# Side-chain swaps in a minibinder against an AMP-binding enzyme domain

The target was a bacterial AMP-binding enzyme C-terminal domain-containing protein.

Target sequence: MEVKDRLKDLIKSGGEWISSVDLENALMGHPKVKEAAVVAIPHPKWQERPLAVVVPRGEAPSPEELNAHLLQAGFAKWQLPDAYVFVAEIPRTSAGKFLKRALREQYKDYYGGA

Starting binder sequence: SNFFKAKRKKILKKIQKMLDKINFNLFLEIKRLKKKGSPKSKKEAKRLKRIYKILRKIYRKILEELNQ

In silico complex, binder last:
Amino acid sequence: MEVKDRLKDLIKSGGEWISSVDLENALMGHPKVKEAAVVAIPHPKWQERPLAVVVPRGEAPSPEELNAHLLQAGFAKWQLPDAYVFVAEIPRTSAGKFLKRALREQYKDYYGGA
Amino acid sequence: SNFFKAKRKKILKKIQKMLDKINFNLFLEIKRLKKKGSPKSKKEAKRLKRIYKILRKIYRKILEELNQ
């Protein structure tokens, strides 16, 4: 498996590489999460940081609940998203995949940008 | 002086690029060892994680210096 074939799924953050797909899979294991997309957002200090866009299943979980879930799944504290955004739906391509480019553009300034 | 500050920043950027490569290789190897799952592989992954933490600390100190 070529490393550069998977770079689009990786987040470079302050000396660490974080897998957005691993975070998405773990988040979707939470009973209150219907769907989750994790995107790399520019951060003024750390290059990129993860942002999780979550479609809840009924009542939205708190960010604290989701952080605890990820820690129990074996993620390090630095790998946790800095923010969670709860939405009714996540945009998709015509092929049915998450349209992460749209999410990155929509939230590009969420961490201050610069 | 500005000359020494600029030269220092160039050296720090080179070290940053080197650490990016090292940390990417550590990330991949830790992931591979965790997938393999044997007791020996898990022990090695834990050792590599400790090294990765040290290099991450150094990397972040470089980022702080470069942002001044």

All structures, and the effect of every swap, were computed predictions rather than measurements.

## Mutant 1: Y52M

The predicted binding outlook for Y52M was negative. In the binder's second helix, Tyr52 had rested against target Glu16 and hydrogen-bonded to the backbone of target Trp17. Methionine, with no hydroxyl, kept only the packing, and binder Arg60 also lost its bond to the target's Gly14 backbone. The starting design remained the parent sequence, to be replaced only by a better-ranked mutant.

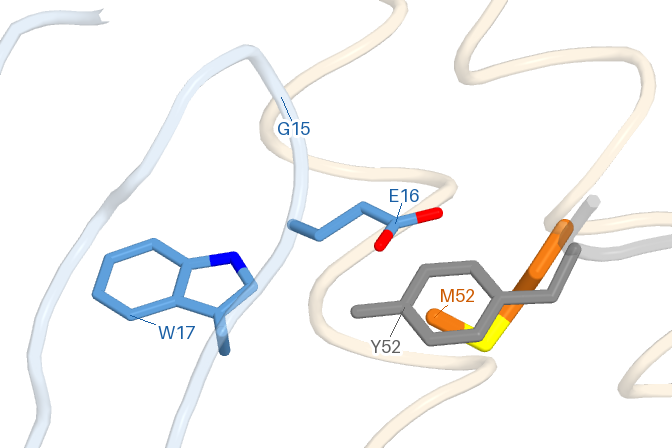
Y52M beside target Gly15, Glu16 and Trp17, with the old side chain gray, the new one orange and target residues blue. Each close-up shows one of several predicted models, with close polar atoms joined by dashes; a bond that most other predictions lack is treated as absent in the text.

## Mutant 2: F27I

As modelled, F27I probably left the binder holding the target less tightly. Phe27, in the first helix, had covered target Leu10 and Trp17, whereas the smaller, branched isoleucine reached only Trp17. New hydrogen bonds to the target backbone formed elsewhere, but apparently did not offset further losses at binder Asn23, Phe24 and Lys31.

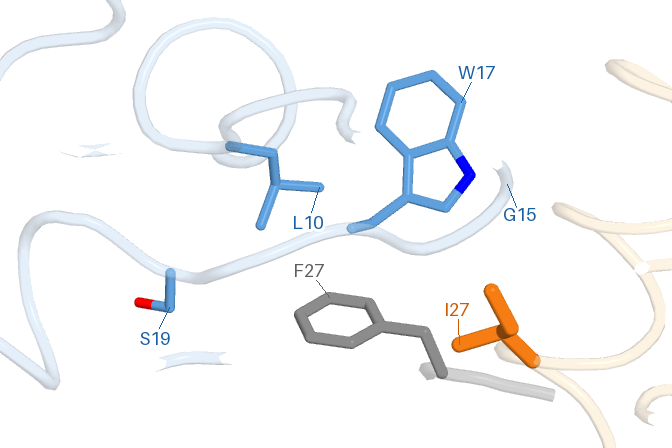
F27I with target Leu10, Gly15, Trp17 and Ser19.

## Mutant 3: R60H

R60H seemed to diminish predicted affinity. Arg60, in the second helix, had bonded to the target's Gly14 backbone and lain against its Trp46 and Trp78. Histidine kept the bond and Trp46 but missed Trp78, suggesting that reach mattered. Binder Tyr59 also stopped packing against target Gln47.

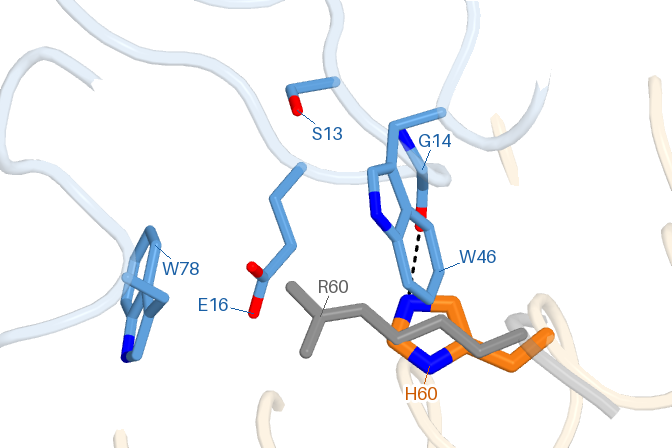
R60H with target Gly14, Trp46 and Trp78.

## Mutant 4: L63E

For L63E, the computed call was much weaker binding than the parent sequence. Leu63, in the second helix, had leaned on target Gln47, and the mutant could not be placed reliably on the target. A charged carboxylate may have been costly in this packing site.

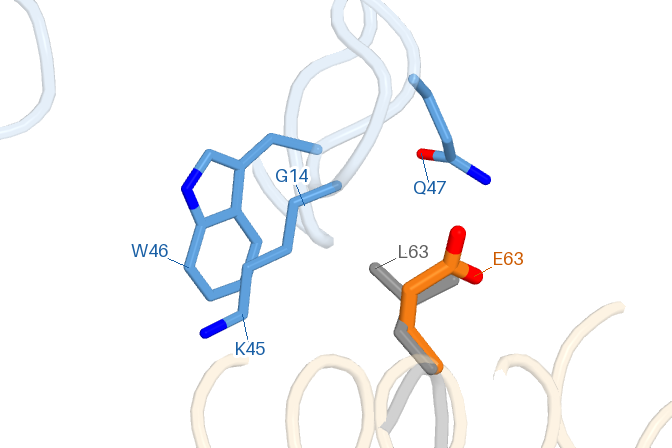
L63E laid onto the earlier design's pose, with target Gly14, Lys45, Trp46 and Gln47.

## Mutant 5: D20A

In silico, D20A lowered affinity sharply. Asp20, in the first helix, had packed against target Lys12 and formed a salt bridge with it. Alanine offered no charge to pair with the lysine, which plausibly explained why no dependable binding mode emerged.

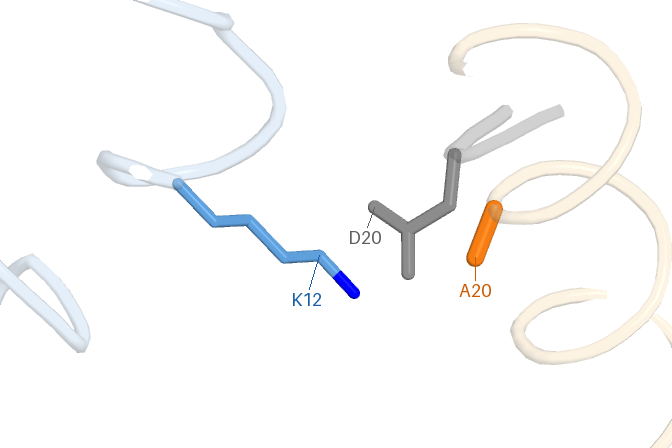
D20A with target Lys12.

## Mutant 6: R60L

R60L was predicted to leave the binder attached far less tightly. The complex was too uncertain to read new contacts from. Leucine lacked both arginine's hydrogen-bond donors for target Gly14 and its reach toward target Trp46 and Trp78, and either deficit could have contributed.

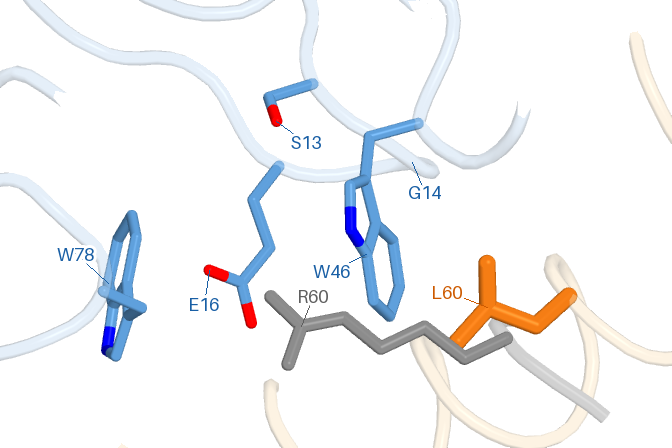
R60L with target Gly14, Trp46 and Trp78.

## Mutant 7: L63S

L63S appeared to cut modelled affinity severely. As with glutamate, no convincing complex formed. Since a small, neutral polar residue also fared badly, the likely common cause was the loss of leucine's nonpolar bulk against target Gln47.

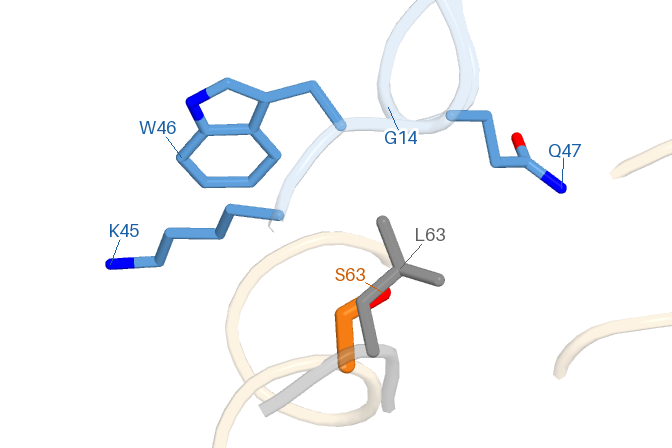
L63S with target Gly14, Lys45, Trp46 and Gln47.

## Mutant 8: F24M

The computed binding call for F24M was an improvement on the parent sequence. Phe24, in the first helix, had touched target Leu7, Leu10 and Trp17. Methionine gave up Leu7 but held the others, while binder Phe27 gained target Ile18. A flexible hydrophobic chain may have let the neighboring ring settle more favorably. The swap was carried forward.

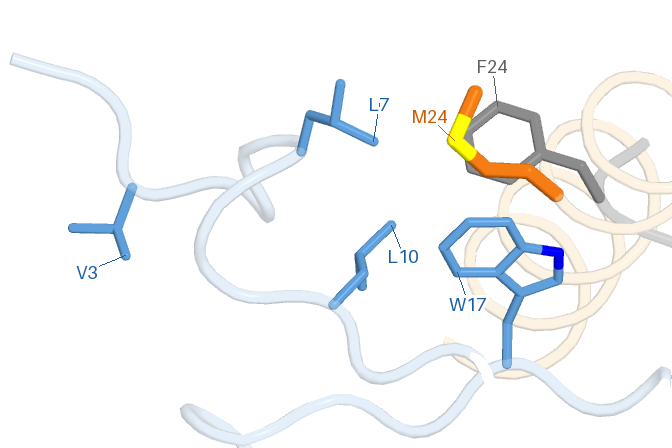
F24M with target Val3, Leu7, Leu10 and Trp17.

## Mutant 9: N23S

In silico, N23S raised affinity. Asn23, in the first helix, had hydrogen-bonded to the target's Gly15 backbone. Serine bonded to target Trp17 instead, and a backbone hydrogen bond from binder Asp20 to that tryptophan disappeared. The short hydroxyl side chain may have been a better-placed partner for Trp17. The parent sequence now carried F24M and N23S.

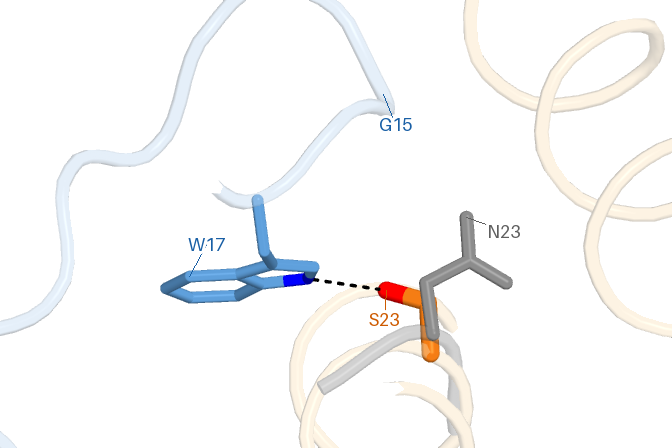
N23S with target Gly15 and Trp17.

## Mutant 10: Q16E

The modelled binding outlook for Q16E was unfavorable. Gln16, in the first helix, had only grazed target Gln47, while glutamate formed a salt bridge with target Lys12. Binder Asp20 and Tyr59 gained contacts too, but Arg60 came away from target Trp46. The new charge pair may have drawn the binder into a poorer overall fit.

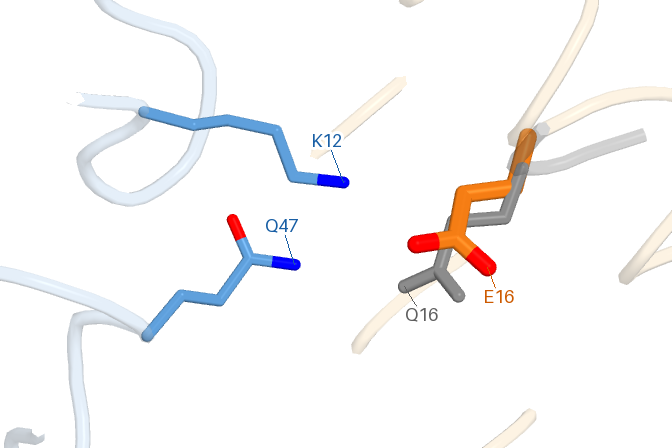
Q16E with target Lys12 and Gln47.

## Mutant 11: R60M

By prediction, R60M probably loosened binding. Methionine lay against target Gly14 and Trp46 but could not make arginine's hydrogen bond to the Gly14 backbone. Together with the histidine and leucine mutants, this suggested that the site favored length and a donor group combined.

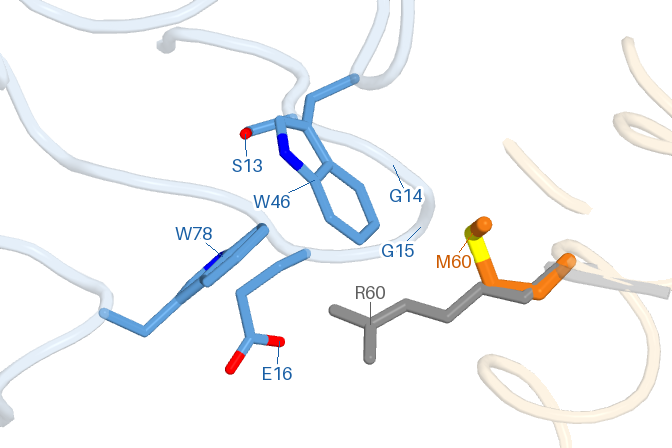
R60M with target Gly14, Trp46 and Trp78.

## Mutant 12: N67H

N67H seemed to leave predicted affinity intact. Asn67, near the end of the second helix, had no lasting target contact, and histidine merely brushed target Pro44 and Lys45. So light a touch apparently added little, and the swap was not kept.

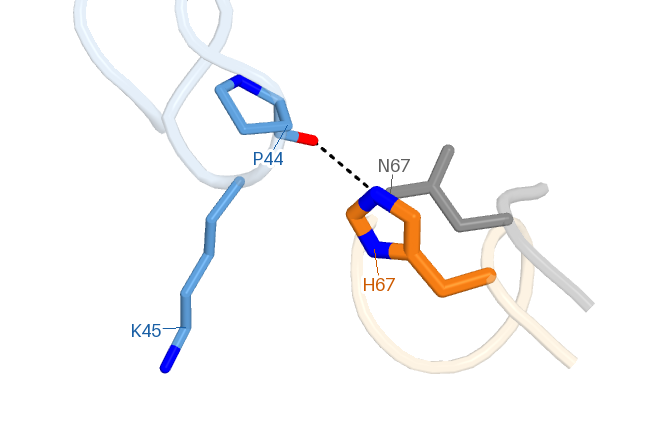
N67H with target Pro44 and Lys45.

## Mutant 13: K46R

For K46R, computed binding was about unchanged from the parent sequence. This second-helix position stayed positively charged, and neither side chain engaged the target steadily. Lysine was retained.

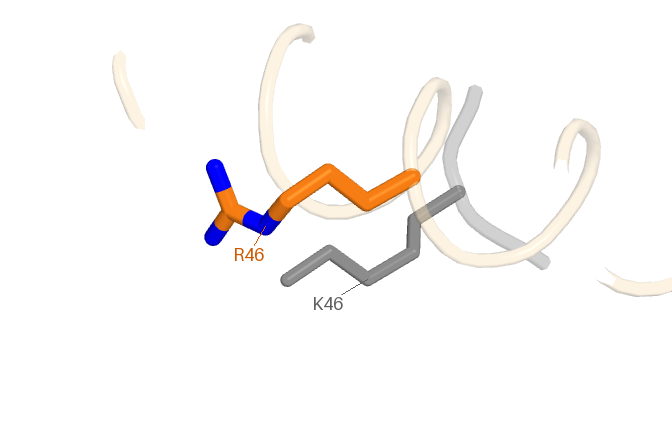
K46R, with no target residue near enough to draw.

## Mutant 14: K42L

In silico, K42L did not appreciably alter affinity. Trading charge for a hydrophobic group in the second helix presumably mattered little because neither residue had a stable partner on the target. The swap was set aside.

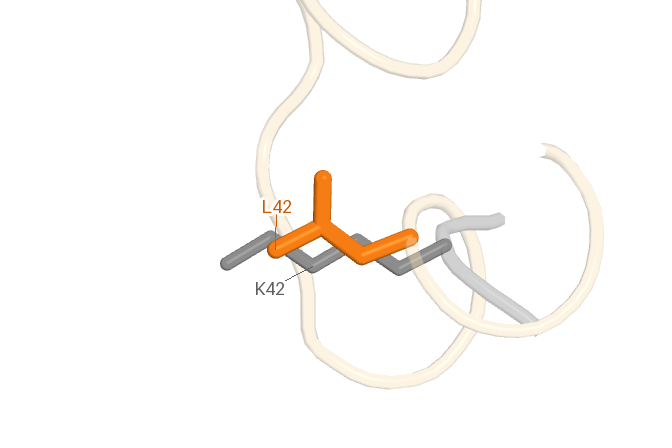
K42L, with no target residue within drawing range.

## Mutant 15: K40A

The predicted binding outlook for K40A was neutral. Neither Lys40, in the second helix, nor its alanine replacement made a persistent target contact, so the long charged chain looked dispensable. The parent sequence stayed as it was.

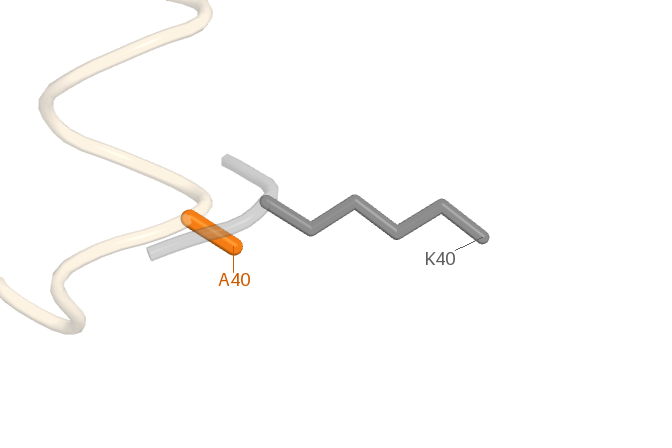
K40A, with no target residue close enough to show.

## Mutant 16: S23M

S23M was expected to leave the binder holding on less tightly. Methionine replaced serine's hydrogen bond to target Trp17 with packing against target Gly15. Binder Tyr52 switched its backbone partner from target Trp17 to Gly15, and binder Arg60 lost target Trp46. The larger side chain may have nudged the interface out of register.

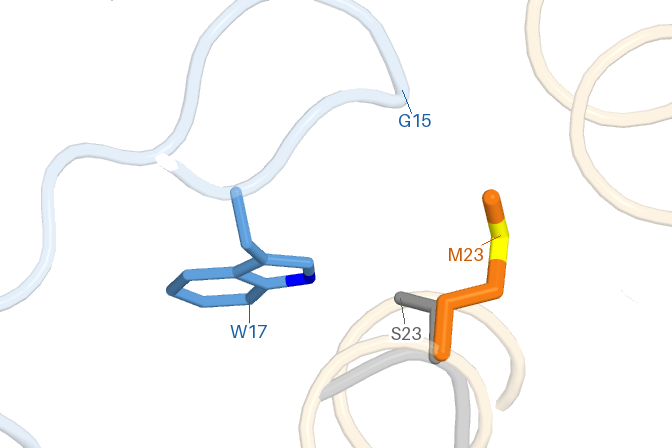
S23M with target Gly15 and Trp17.

## Mutant 17: Q16S

Q16S seemed to diminish computed affinity greatly, leaving no trustworthy bound arrangement. The faint contact between binder Gln16 and target Gln47 did not explain so large an effect. Serine's lower helix propensity was one possible contributor.

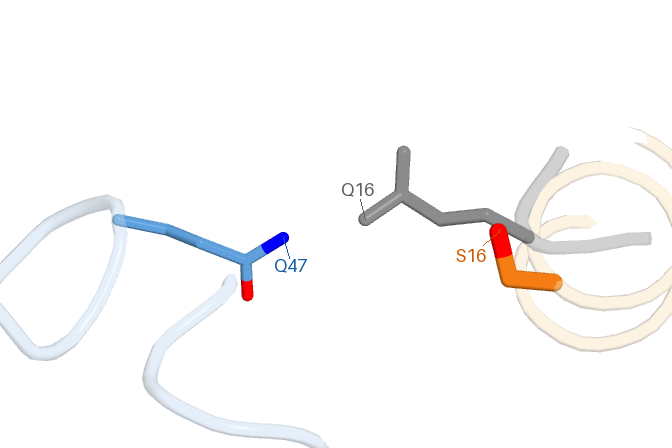
Q16S with target Gln47.

## Mutant 18: F27I

With Met24 and Ser23 now in place, the predicted call for F27I was far weaker binding than the parent sequence. Binder Phe27 had spanned target Leu10, Trp17 and Ile18, and isoleucine again kept only Trp17. The penalty was steeper than before, perhaps because the ring now supported more of the interface.

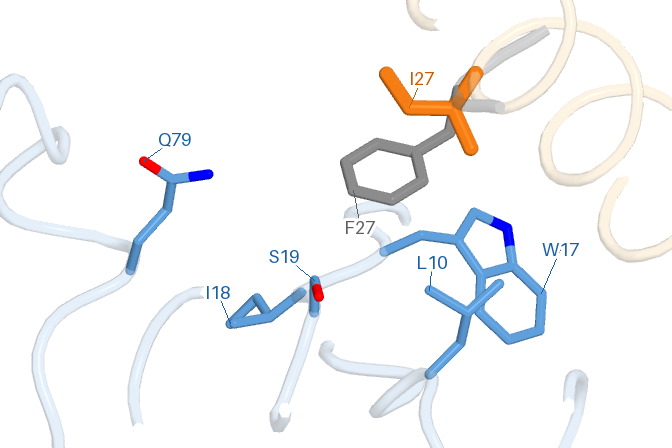
F27I with target Leu10, Trp17, Ile18, Ser19 and Gln79.

## Mutant 19: K31V

In silico, K31V lowered affinity. Lys31, in the first helix, had formed salt bridges with target Asp5 and Asp22, whereas the short, uncharged valine found no steady partner. Binder Phe27 also lost target Ile18. Fresh packing by binder Asp20, Met24 and Leu28 apparently could not compensate.

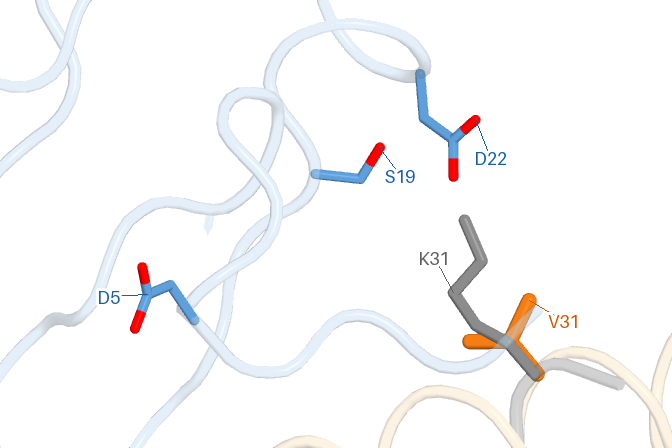
K31V with target Asp5, Ser19 and Asp22.

## Final design: F24M and N23S

The best design carried F24M and N23S. It ranked far above the start in predicted binding, and its interface was modelled with confidence.

Final binder sequence: SNFFKAKRKKILKKIQKMLDKISMNLFLEIKRLKKKGSPKSKKEAKRLKRIYKILRKIYRKILEELNQ

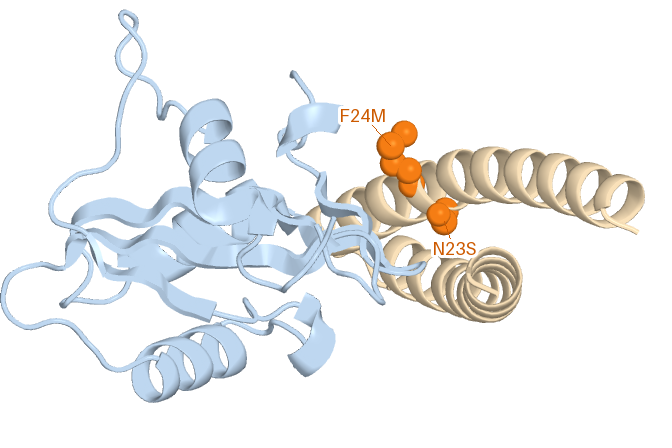
The whole final complex, with the target pale blue, the binder pale orange and the side chains changed by F24M and N23S as orange spheres.

## What the predictions favored for this target

On the binder's first helix, the predictions favored a hydrophobic patch flanked by complementary charges. Aromatic Phe27 and flexible Met24 covered target Leu10 and Trp17, with binder Leu28 also against Leu10. Small, polar Ser23 bonded to target Trp17 and outranked both asparagine and methionine. On either side, acidic Asp20 paired with target Lys12, and basic Lys31 with target Asp5 and Asp22.

On the second helix, they favored side chains that both packed and donated hydrogen bonds: Tyr52 to the target's Trp17 backbone and Arg60 to its Gly14 backbone. Nonpolar Leu63 was preferred against target Gln47. Binder Arg56 paired with target Glu16 and binder Tyr59 bonded to target Gln47, though neither was varied.

The changes to avoid were removing the charge at binder position 20 or 31, losing the ring at 27 or 52, shortening Arg60, making 63 polar, and replacing Gln16 with glutamate or serine. The swaps at binder positions 40, 42, 46 and 67 made little predicted difference.